Swaps in a minibinder against a CopG domain protein

The target, a ribbon-helix-helix CopG domain-containing protein from Paracoccaceae: MQKGSIFLMKKFSVALPDELYDAVTERAALEGINISDVVRDTLAREFAFKPHRTIGEVAMEAIRAGATNQQTLAHVHKLFPDSNASAASIAWYRMTLRKEGEAVPTDREAKVAAKWP

The starting binder, 72 residues long: QPPFDFSDLSREDRMEMVEALFELFLEGDPDDDDDIEAVLDELAELTEDDPEMQAMIRALQRMIEERRRRAQ

Predicted complex (target, then binder):
């Protein structure tokens, strides 16, 4: 069973008719994302594929939802059992979000609020 | 976004983290001191054979403890 990485993405090239290329480009501009993101999202939807989330994305989502550092770590380990993330890793993500101005609770506030299921 | 795993960090990365933690302590919200301390504790375990970094970590740990004491 392969560890660790977000599973290295495979790349290929495909030629698109002009009208399709323009439509994809217009969608990317409207959504503020890259052209490759539009294509990837469209293919994932067509094949009912749910992309893997990273450890960081999962951790930050839990922090925003009111999880303590320990609750976030347990959640991360459940989804990524081979991860070497620690409570300190989660603390770093929390501080990063707060430094960037997000209104996420401190670990102490999360313990008091007890919002995480 | 690369996964953040303390065990994979180089010495250079760890030093950058210690420096960022000093900045966060000095210019940040004291309510974050518990998280700063948690990160420092992990870094201290990973750098047992690096006296310079140990000295920096211990200095910041003492500063957090002093701030906590004064707030009582």
């Amino acid at each position: 069973m392969q560890k660790g990485s977000i599973f290295l993405m495979k790349k290929f090239s495909v030629a698109l008719p002009d009208e399709l290329y323009d439509a994809v480009t217009e969608r990317a501009a409207l959504e503020g994302i890259n052209i490759s993101d539009v294509v990837r999202d469209t293919l994932a939807r067509e094949f009912a594929f749910k992309p893997h989330r990273t450890i960081g994305e999962v951790a930050m989502e839990a922090i925003r939802a009111g999880a303590t550092n320990q609750q976030t770590l347990a959640h991360v380990h459940k989804l990524f059992p081979d991860s070497n993330a620690s409570a300190a890793s989660i603390a770093w993500y929390r501080m990063t979000l707060r430094k960037e101005g997000e209104a996420v609770p401190t670990d102490r506030e999360a313990k008091v609020a007890a919002k995480w299921p | 976004q690369p996964p953040f795993d303390f065990s994979d960090l180089s010495r250079e990365d760890r030093m950058e983290m210690v420096e960022a933690l000093f900045e966060l302590f000095l210019e940040g919200d004291p309510d974050d001191d518990d998280d700063i301390e948690a990160v420092l504790d992990e870094l201290a375990e990973l750098t047992e054979d690096d006296p310079e970094m140990q000295a920096m970590i211990r200095a910041l740990q003492r500063m957090i403890e002093e701030r906590r004491r004064r707030a009582q």

The site centers on a target helix bearing Ala88, Ala91, Trp92 and Met95, which the binder's first two helices cover with Met17, Leu21, Leu24, Ile36 and Val39. Acidic binder residues face the target's Arg94, Arg98 and Arg108, and the binder's N-terminal loop lies along target Asn84, Ser89 and Tyr93. All structures and binding changes here are computed, and none is confirmed by measurement. Each trial alters the working design, the best binder so far, and is compared with it.

A first pass on methionine in place of Leu24 and proline in place of Val39 predicts much weaker binding. No reliable pose emerges. Leu24 had rested on target Met95 and Lys99, and Val39 on Ala91, Trp92 and Met95. Proline lacks the amide hydrogen a helix needs and may distort the second helix, though the swaps are not tested separately.

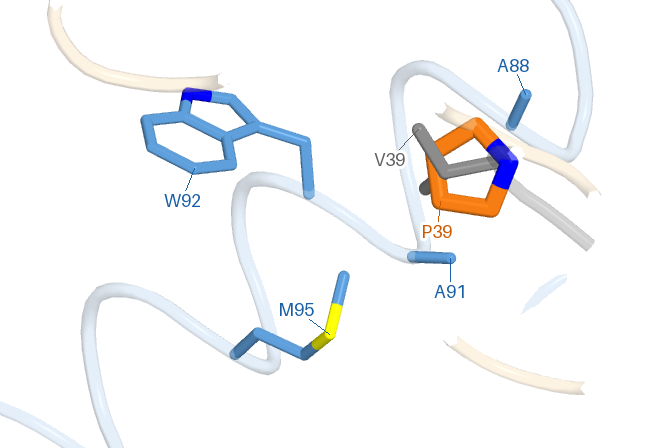
Proline in place of Val39 near target Ala88, Ala91, Trp92 and Met95, with the old side chain gray, the new one orange and target residues blue. Dashes in these pictures mark polar contacts in a single prediction; the text goes by what most predictions agree on, which may be fewer bonds.

With isoleucine in place of Asp35, the binder is predicted to fall far short of the working design. Again the pose is uncertain. The aspartate hydrogen-bonds to target Asn69 and pairs with Arg94 while lying against Ala91 and Met95. Isoleucine offers only the packing, so the polar interactions probably matter.

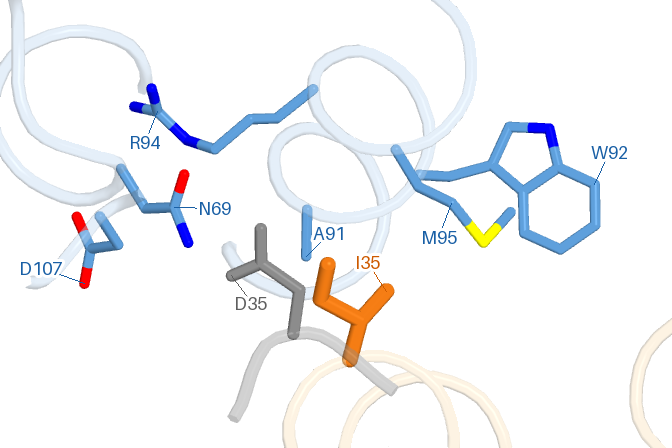
Isoleucine in place of Asp35, with target Asn69, Ala91, Arg94 and Met95.

The binder with tyrosine in place of Asp32 and histidine in place of Asp35 is a far weaker predicted hit. It has no dependable pose. Bulky rings replace the carboxylates that paired with target Arg98 and Arg94, plausibly a poor match for this basic patch.

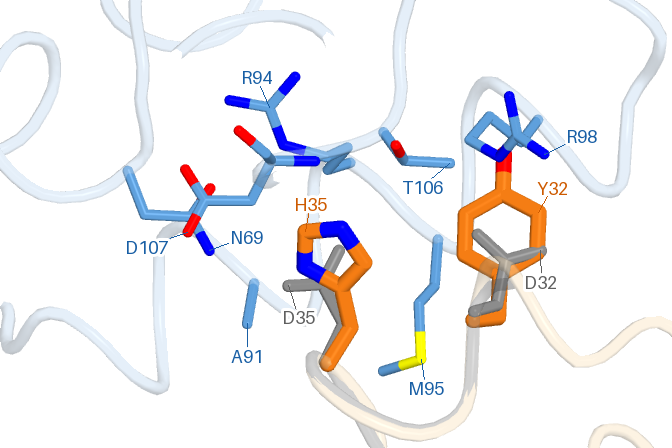
Tyrosine in place of Asp32 and histidine in place of Asp35, laid onto the earlier pose near target Asn69, Arg94 and Arg98.

Given alanine in place of Phe4, binding is expected to improve. The ring had leaned on target Tyr93. Alanine instead sits against Ile55 and Ala85, its backbone hydrogen-bonds to Ser89, and binder Pro2 gains contact with Trp92. A small side chain seems to let the loop settle closer. The swap is kept.

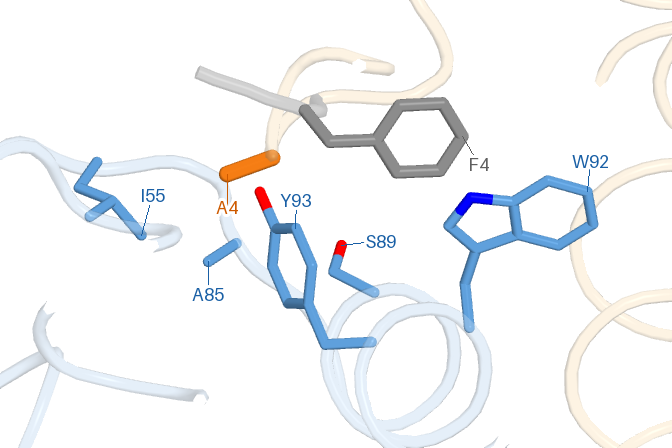
Alanine in place of Phe4, with target Ile55, Ala85, Ser89 and Tyr93.

With aspartate in place of Pro2 and isoleucine in place of Leu24, the modelled complex is likely tighter. Asp2 gives up proline's contact with target Trp92 but hydrogen-bonds to Tyr93, while Ile24 covers Met95 and Lys99 as leucine did. Binder Pro3 now meets Trp92 and Tyr93, and Ala20 meets Trp92. Both swaps carry forward and share the credit.

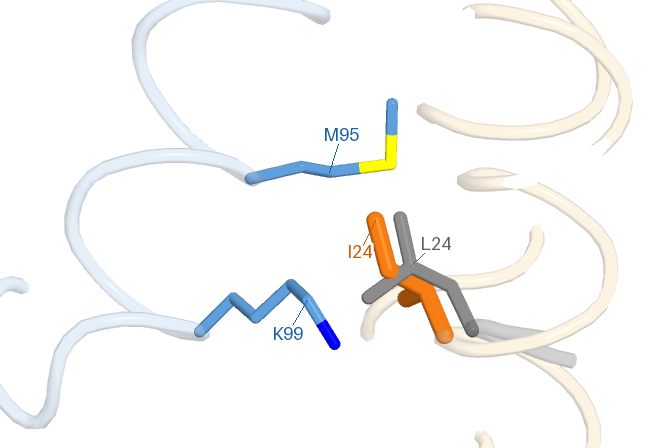
Isoleucine in place of Leu24, with target Met95 and Lys99.

Serine in place of Pro3 with alanine in place of Val39 is predicted to hurt binding badly. Serine only grazes target Tyr93, and alanine loses most of valine's hold on Ala91, Trp92 and Met95. An underfilled hydrophobic center is a plausible cause, though either swap could contribute.

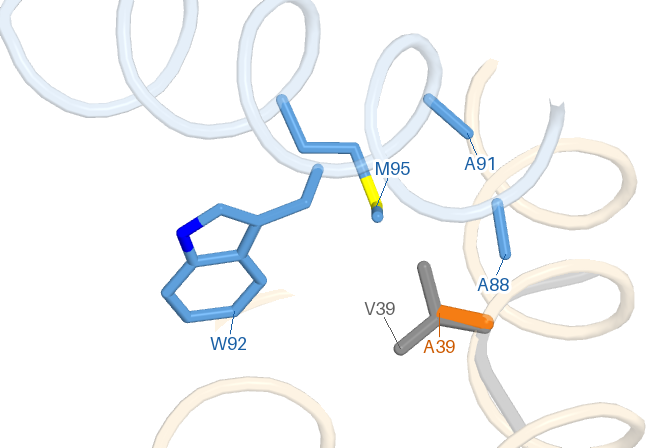
Alanine in place of Val39, with target Ala88, Ala91, Trp92 and Met95.

With aspartate in place of Glu23, the binder appears to match the working design in predicted binding. The shorter acid loses the salt bridge to target Lys99, suggesting that this pairing adds little. Glu23 stays.

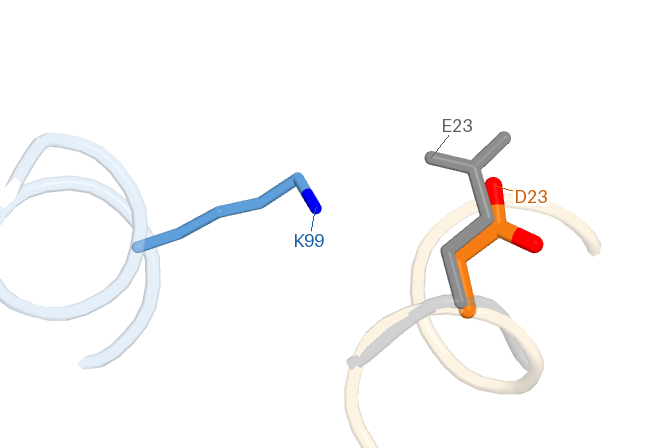
Aspartate in place of Glu23, with target Lys99.

Tyrosine in place of Met17 and isoleucine in place of Glu42 make a much weaker predicted hit. Tyrosine still touches target Trp92 and isoleucine still touches Ala88, but Glu42's hydrogen bond to Ser86 goes, as does the binder's Glu23 bridge to Lys99. The lost polar contacts or a stiffer fit against Trp92 could be responsible.

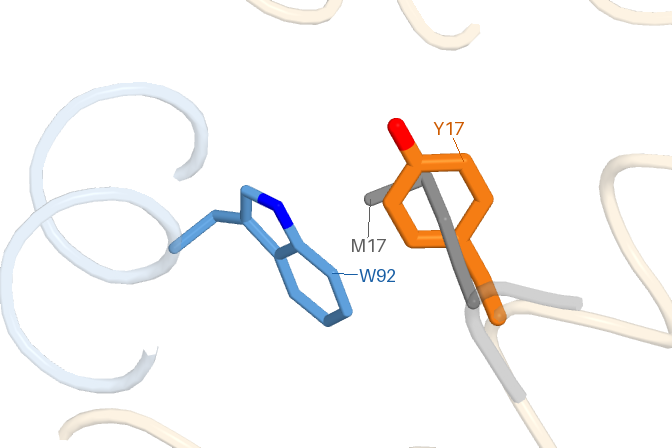
Tyrosine in place of Met17, with target Trp92.

Given glutamate in place of Asp2 and lysine in place of Asp5, expected binding is greatly diminished. Their hydrogen bonds to target Tyr93 and Asn84, respectively, disappear, and binder Pro3 and Ala4 also lose interactions with Tyr93. The short aspartates seem better sized to hold this loop down.

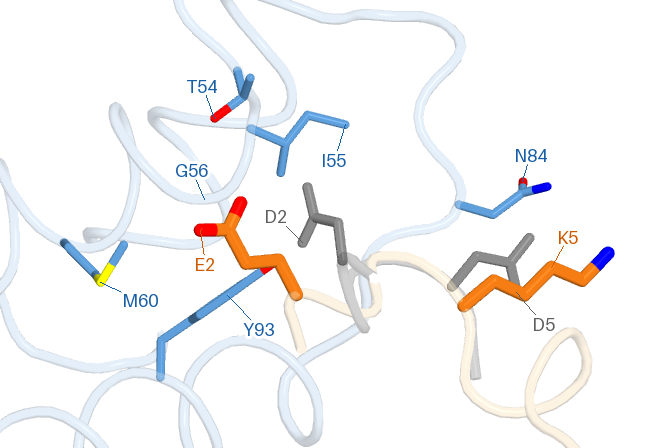
Glutamate in place of Asp2 and lysine in place of Asp5, with target Thr54, Asn84 and Tyr93.

The complex with arginine in place of Ala4 and glycine in place of Met17 is predicted to be far looser. Arginine loses the contact with target Ile55 and the backbone bonds to Ser89 and Tyr93. Glycine, having no side chain, scarcely reaches Trp92, and binder Pro3 and Ala20 leave that ring too. Both the loop and the first helix appear to suffer.

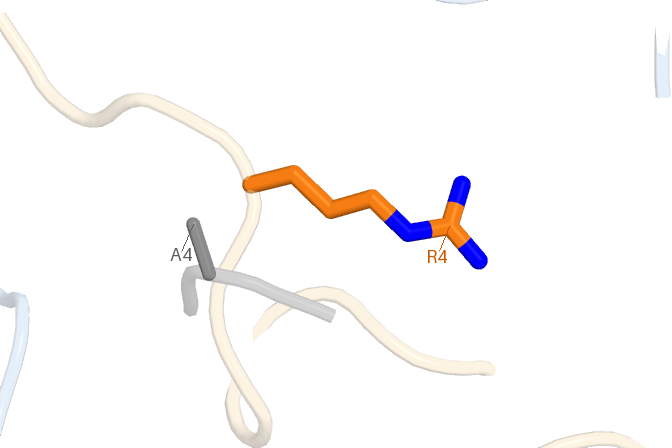
Arginine in place of Ala4, with the old binder laid onto the new pose and no target residue near enough to draw.

Leucine in place of Phe6 with methionine in place of the binder's Gln54 looks neutral in the prediction. Leucine only brushes target Ala88 and Ser89, where the ring had packed, and position 54 in the third helix has no lasting target contact either way. The ring seems dispensable, but neither swap is adopted.

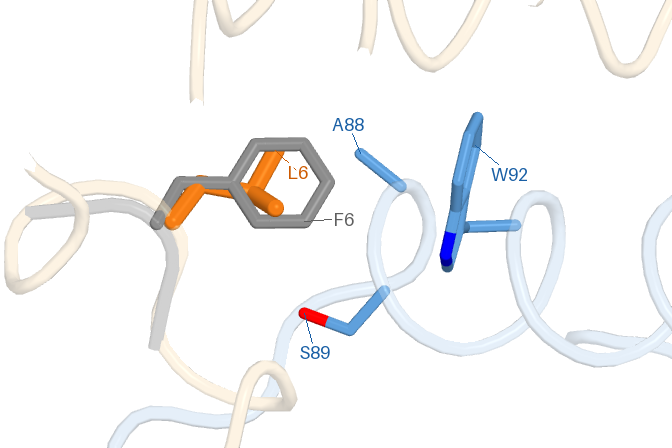
Leucine in place of Phe6, with target Ala88, Ser89 and Trp92.

With serine in place of Glu27, predicted binding is level with the working design. A salt bridge to target Lys99 vanishes at no clear cost, perhaps because binder Glu23 can also serve that lysine. Glu27 stays.

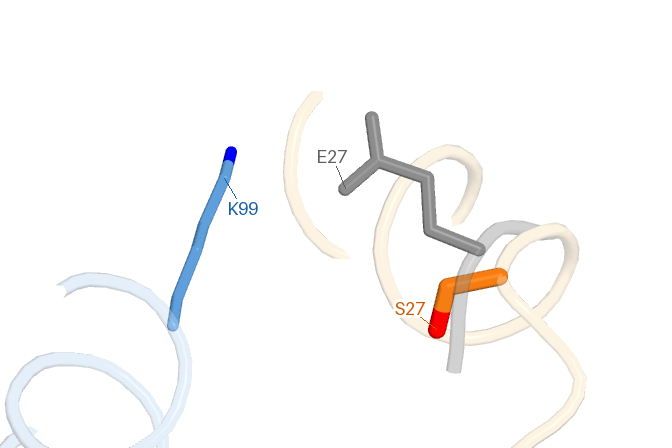
Serine in place of Glu27, with target Lys99.

The binder with histidine in place of Asp2 and glutamine in place of Asp5 is a weaker predicted hit. The new residues lie against target Tyr93 and Asn84 but form neither hydrogen bond. Contact alone apparently does not replace the aspartates' bonding.

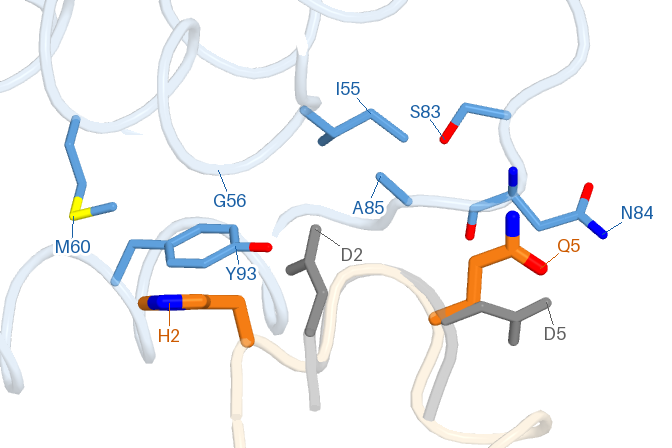
Histidine in place of Asp2 and glutamine in place of Asp5, with target Gly56, Asn84 and Tyr93.

Given asparagine in place of Asp34 and glutamate in place of Asp35, binding is expected to drop sharply. Neutral asparagine forfeits the salt bridge to target Arg108. Glutamate pairs with Arg94 and bonds to the backbone of Asp107, but loses Asn69 and remains near Asp107's like charge. Keeping a negative charge at 35 is not enough to rescue this pair.

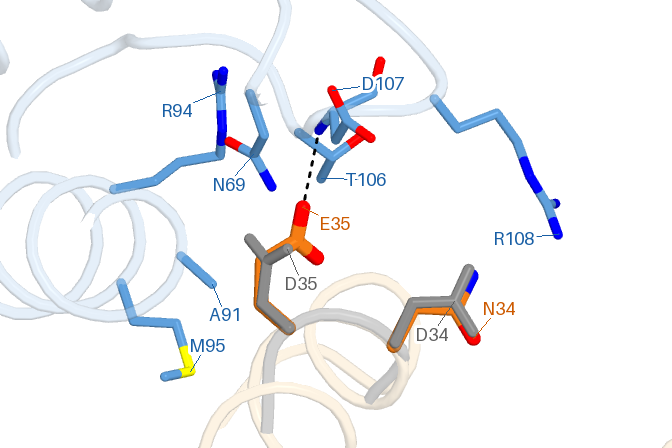
Asparagine in place of Asp34 and glutamate in place of Asp35, with target Asn69, Arg94, Asp107 and Arg108.

With valine in place of Ala4 and tryptophan in place of Val39, the modelled complex is likely much looser. No trustworthy pose is found. Both swaps add bulk where the fit was close, against target Ile55 and against Ala91, Trp92 and Met95, so crowding is a reasonable guess.

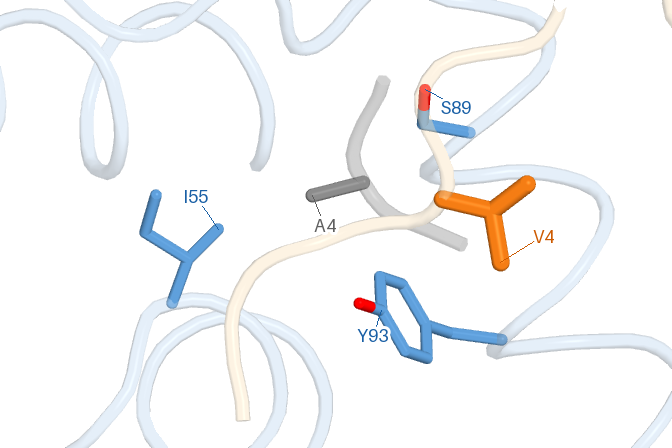
Valine in place of Ala4, with target Ile55, Ser89 and Tyr93.

Phenylalanine in place of Ala4 with alanine in place of Asp32 is predicted to hurt binding severely. The restored ring packs broadly on target Ile55, Ala85, Ser89 and Tyr93, yet binder Asp2 loses its bond to Tyr93. Ala32 cannot pair with Arg98. The extra packing evidently fails to offset these losses.

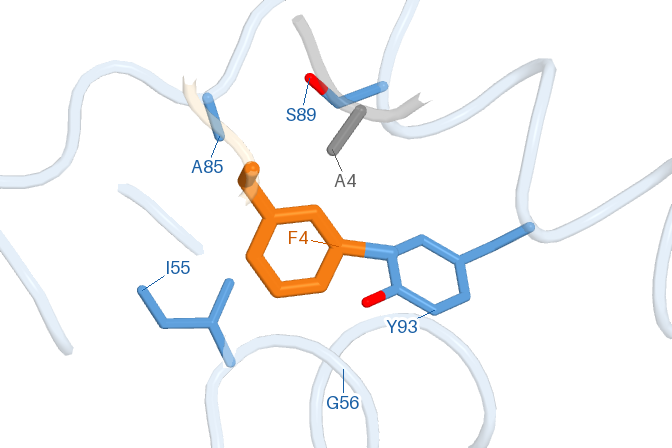
Phenylalanine in place of Ala4, with target Ile55, Ala85, Ser89 and Tyr93.

With isoleucine in place of Leu21 and arginine in place of Glu42, the binder is predicted to underperform the working design by a wide margin. Isoleucine keeps contact with target Trp92 and Met95. Arginine still meets Ala88 but drops the Ser86 hydrogen bond, and binder Pro3 and Ala4 lose interactions with Tyr93. Both replacements tried for Glu42 lose the Ser86 bond, which hints that it matters, though neither is tested alone.

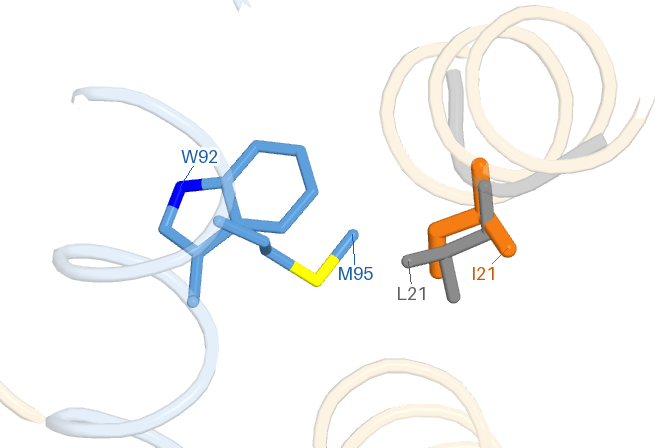
Isoleucine in place of Leu21, with target Trp92 and Met95.

Proline in place of both Asp2 and Ala4 gives a weaker predicted hit. Pro2 returns to target Trp92, and Pro4 retains Ile55 and the backbone bond to Ser89, but neither position now hydrogen-bonds to Tyr93. That lost anchoring may explain the decline.

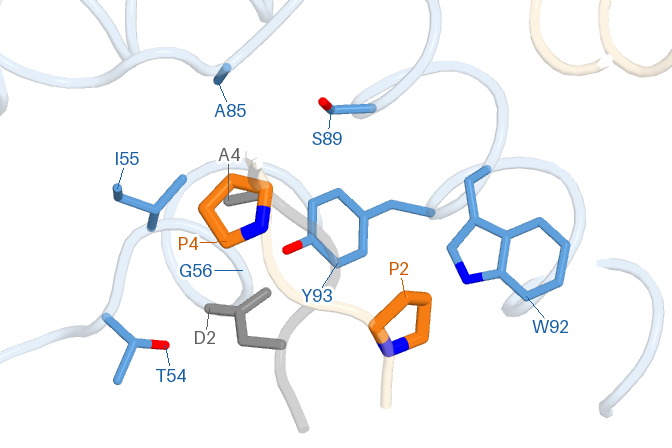
Proline in place of Asp2 and Ala4, with target Ile55, Ser89, Trp92 and Tyr93.

Given serine in place of Gln1 and alanine in place of Pro3, binding is expected to improve. Position 1 makes no stable target contact before or after, and alanine touches Trp92 and Tyr93 more lightly than proline did. These contacts do not explain the gain. Both swaps are kept.

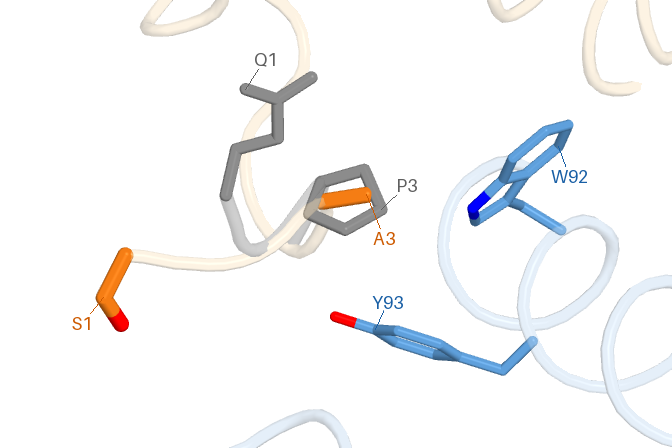
Serine in place of Gln1 and alanine in place of Pro3, with target Trp92 and Tyr93.

The best design carries Ser1, Asp2, Ala3, Ala4 and Ile24, and is predicted to bind far better than the start, with a confidently modelled interface: SDAADFSDLSREDRMEMVEALFEIFLEGDPDDDDDIEAVLDELAELTEDDPEMQAMIRALQRMIEERRRRAQ

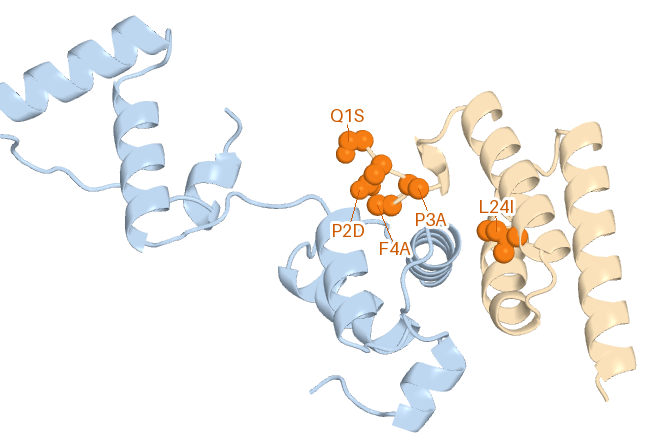
The final complex, with the target pale blue, the binder pale orange and side chains that differ from the start as orange spheres.

Against this target, the predictions favor moderately sized hydrophobic side chains over target Trp92 and Met95, supplied by binder Met17, Leu21, Ile24, Ile36 and Val39. Proline, alanine and tryptophan at 39 all fare poorly, though always alongside another swap. In the binder's loop, they favor alanine at 4, whose backbone bonds to target Ser89 and Tyr93, flanked by aspartates at 2 and 5 for Tyr93 and Asn84.

On the polar side, binder Asp35, bonded to target Asn69, has the clearest support. Asp32, Asp34 and Glu42, facing target Arg98, Arg108 and Ser86, look worth keeping on the evidence of paired swaps. Binder positions 6, 23 and 27 appear more forgiving. The changes to avoid, by these predictions, are bulk at 4, longer side chains at 2 and 5, gaps or crowding around target Trp92, and removal of the acids that face the target's arginines.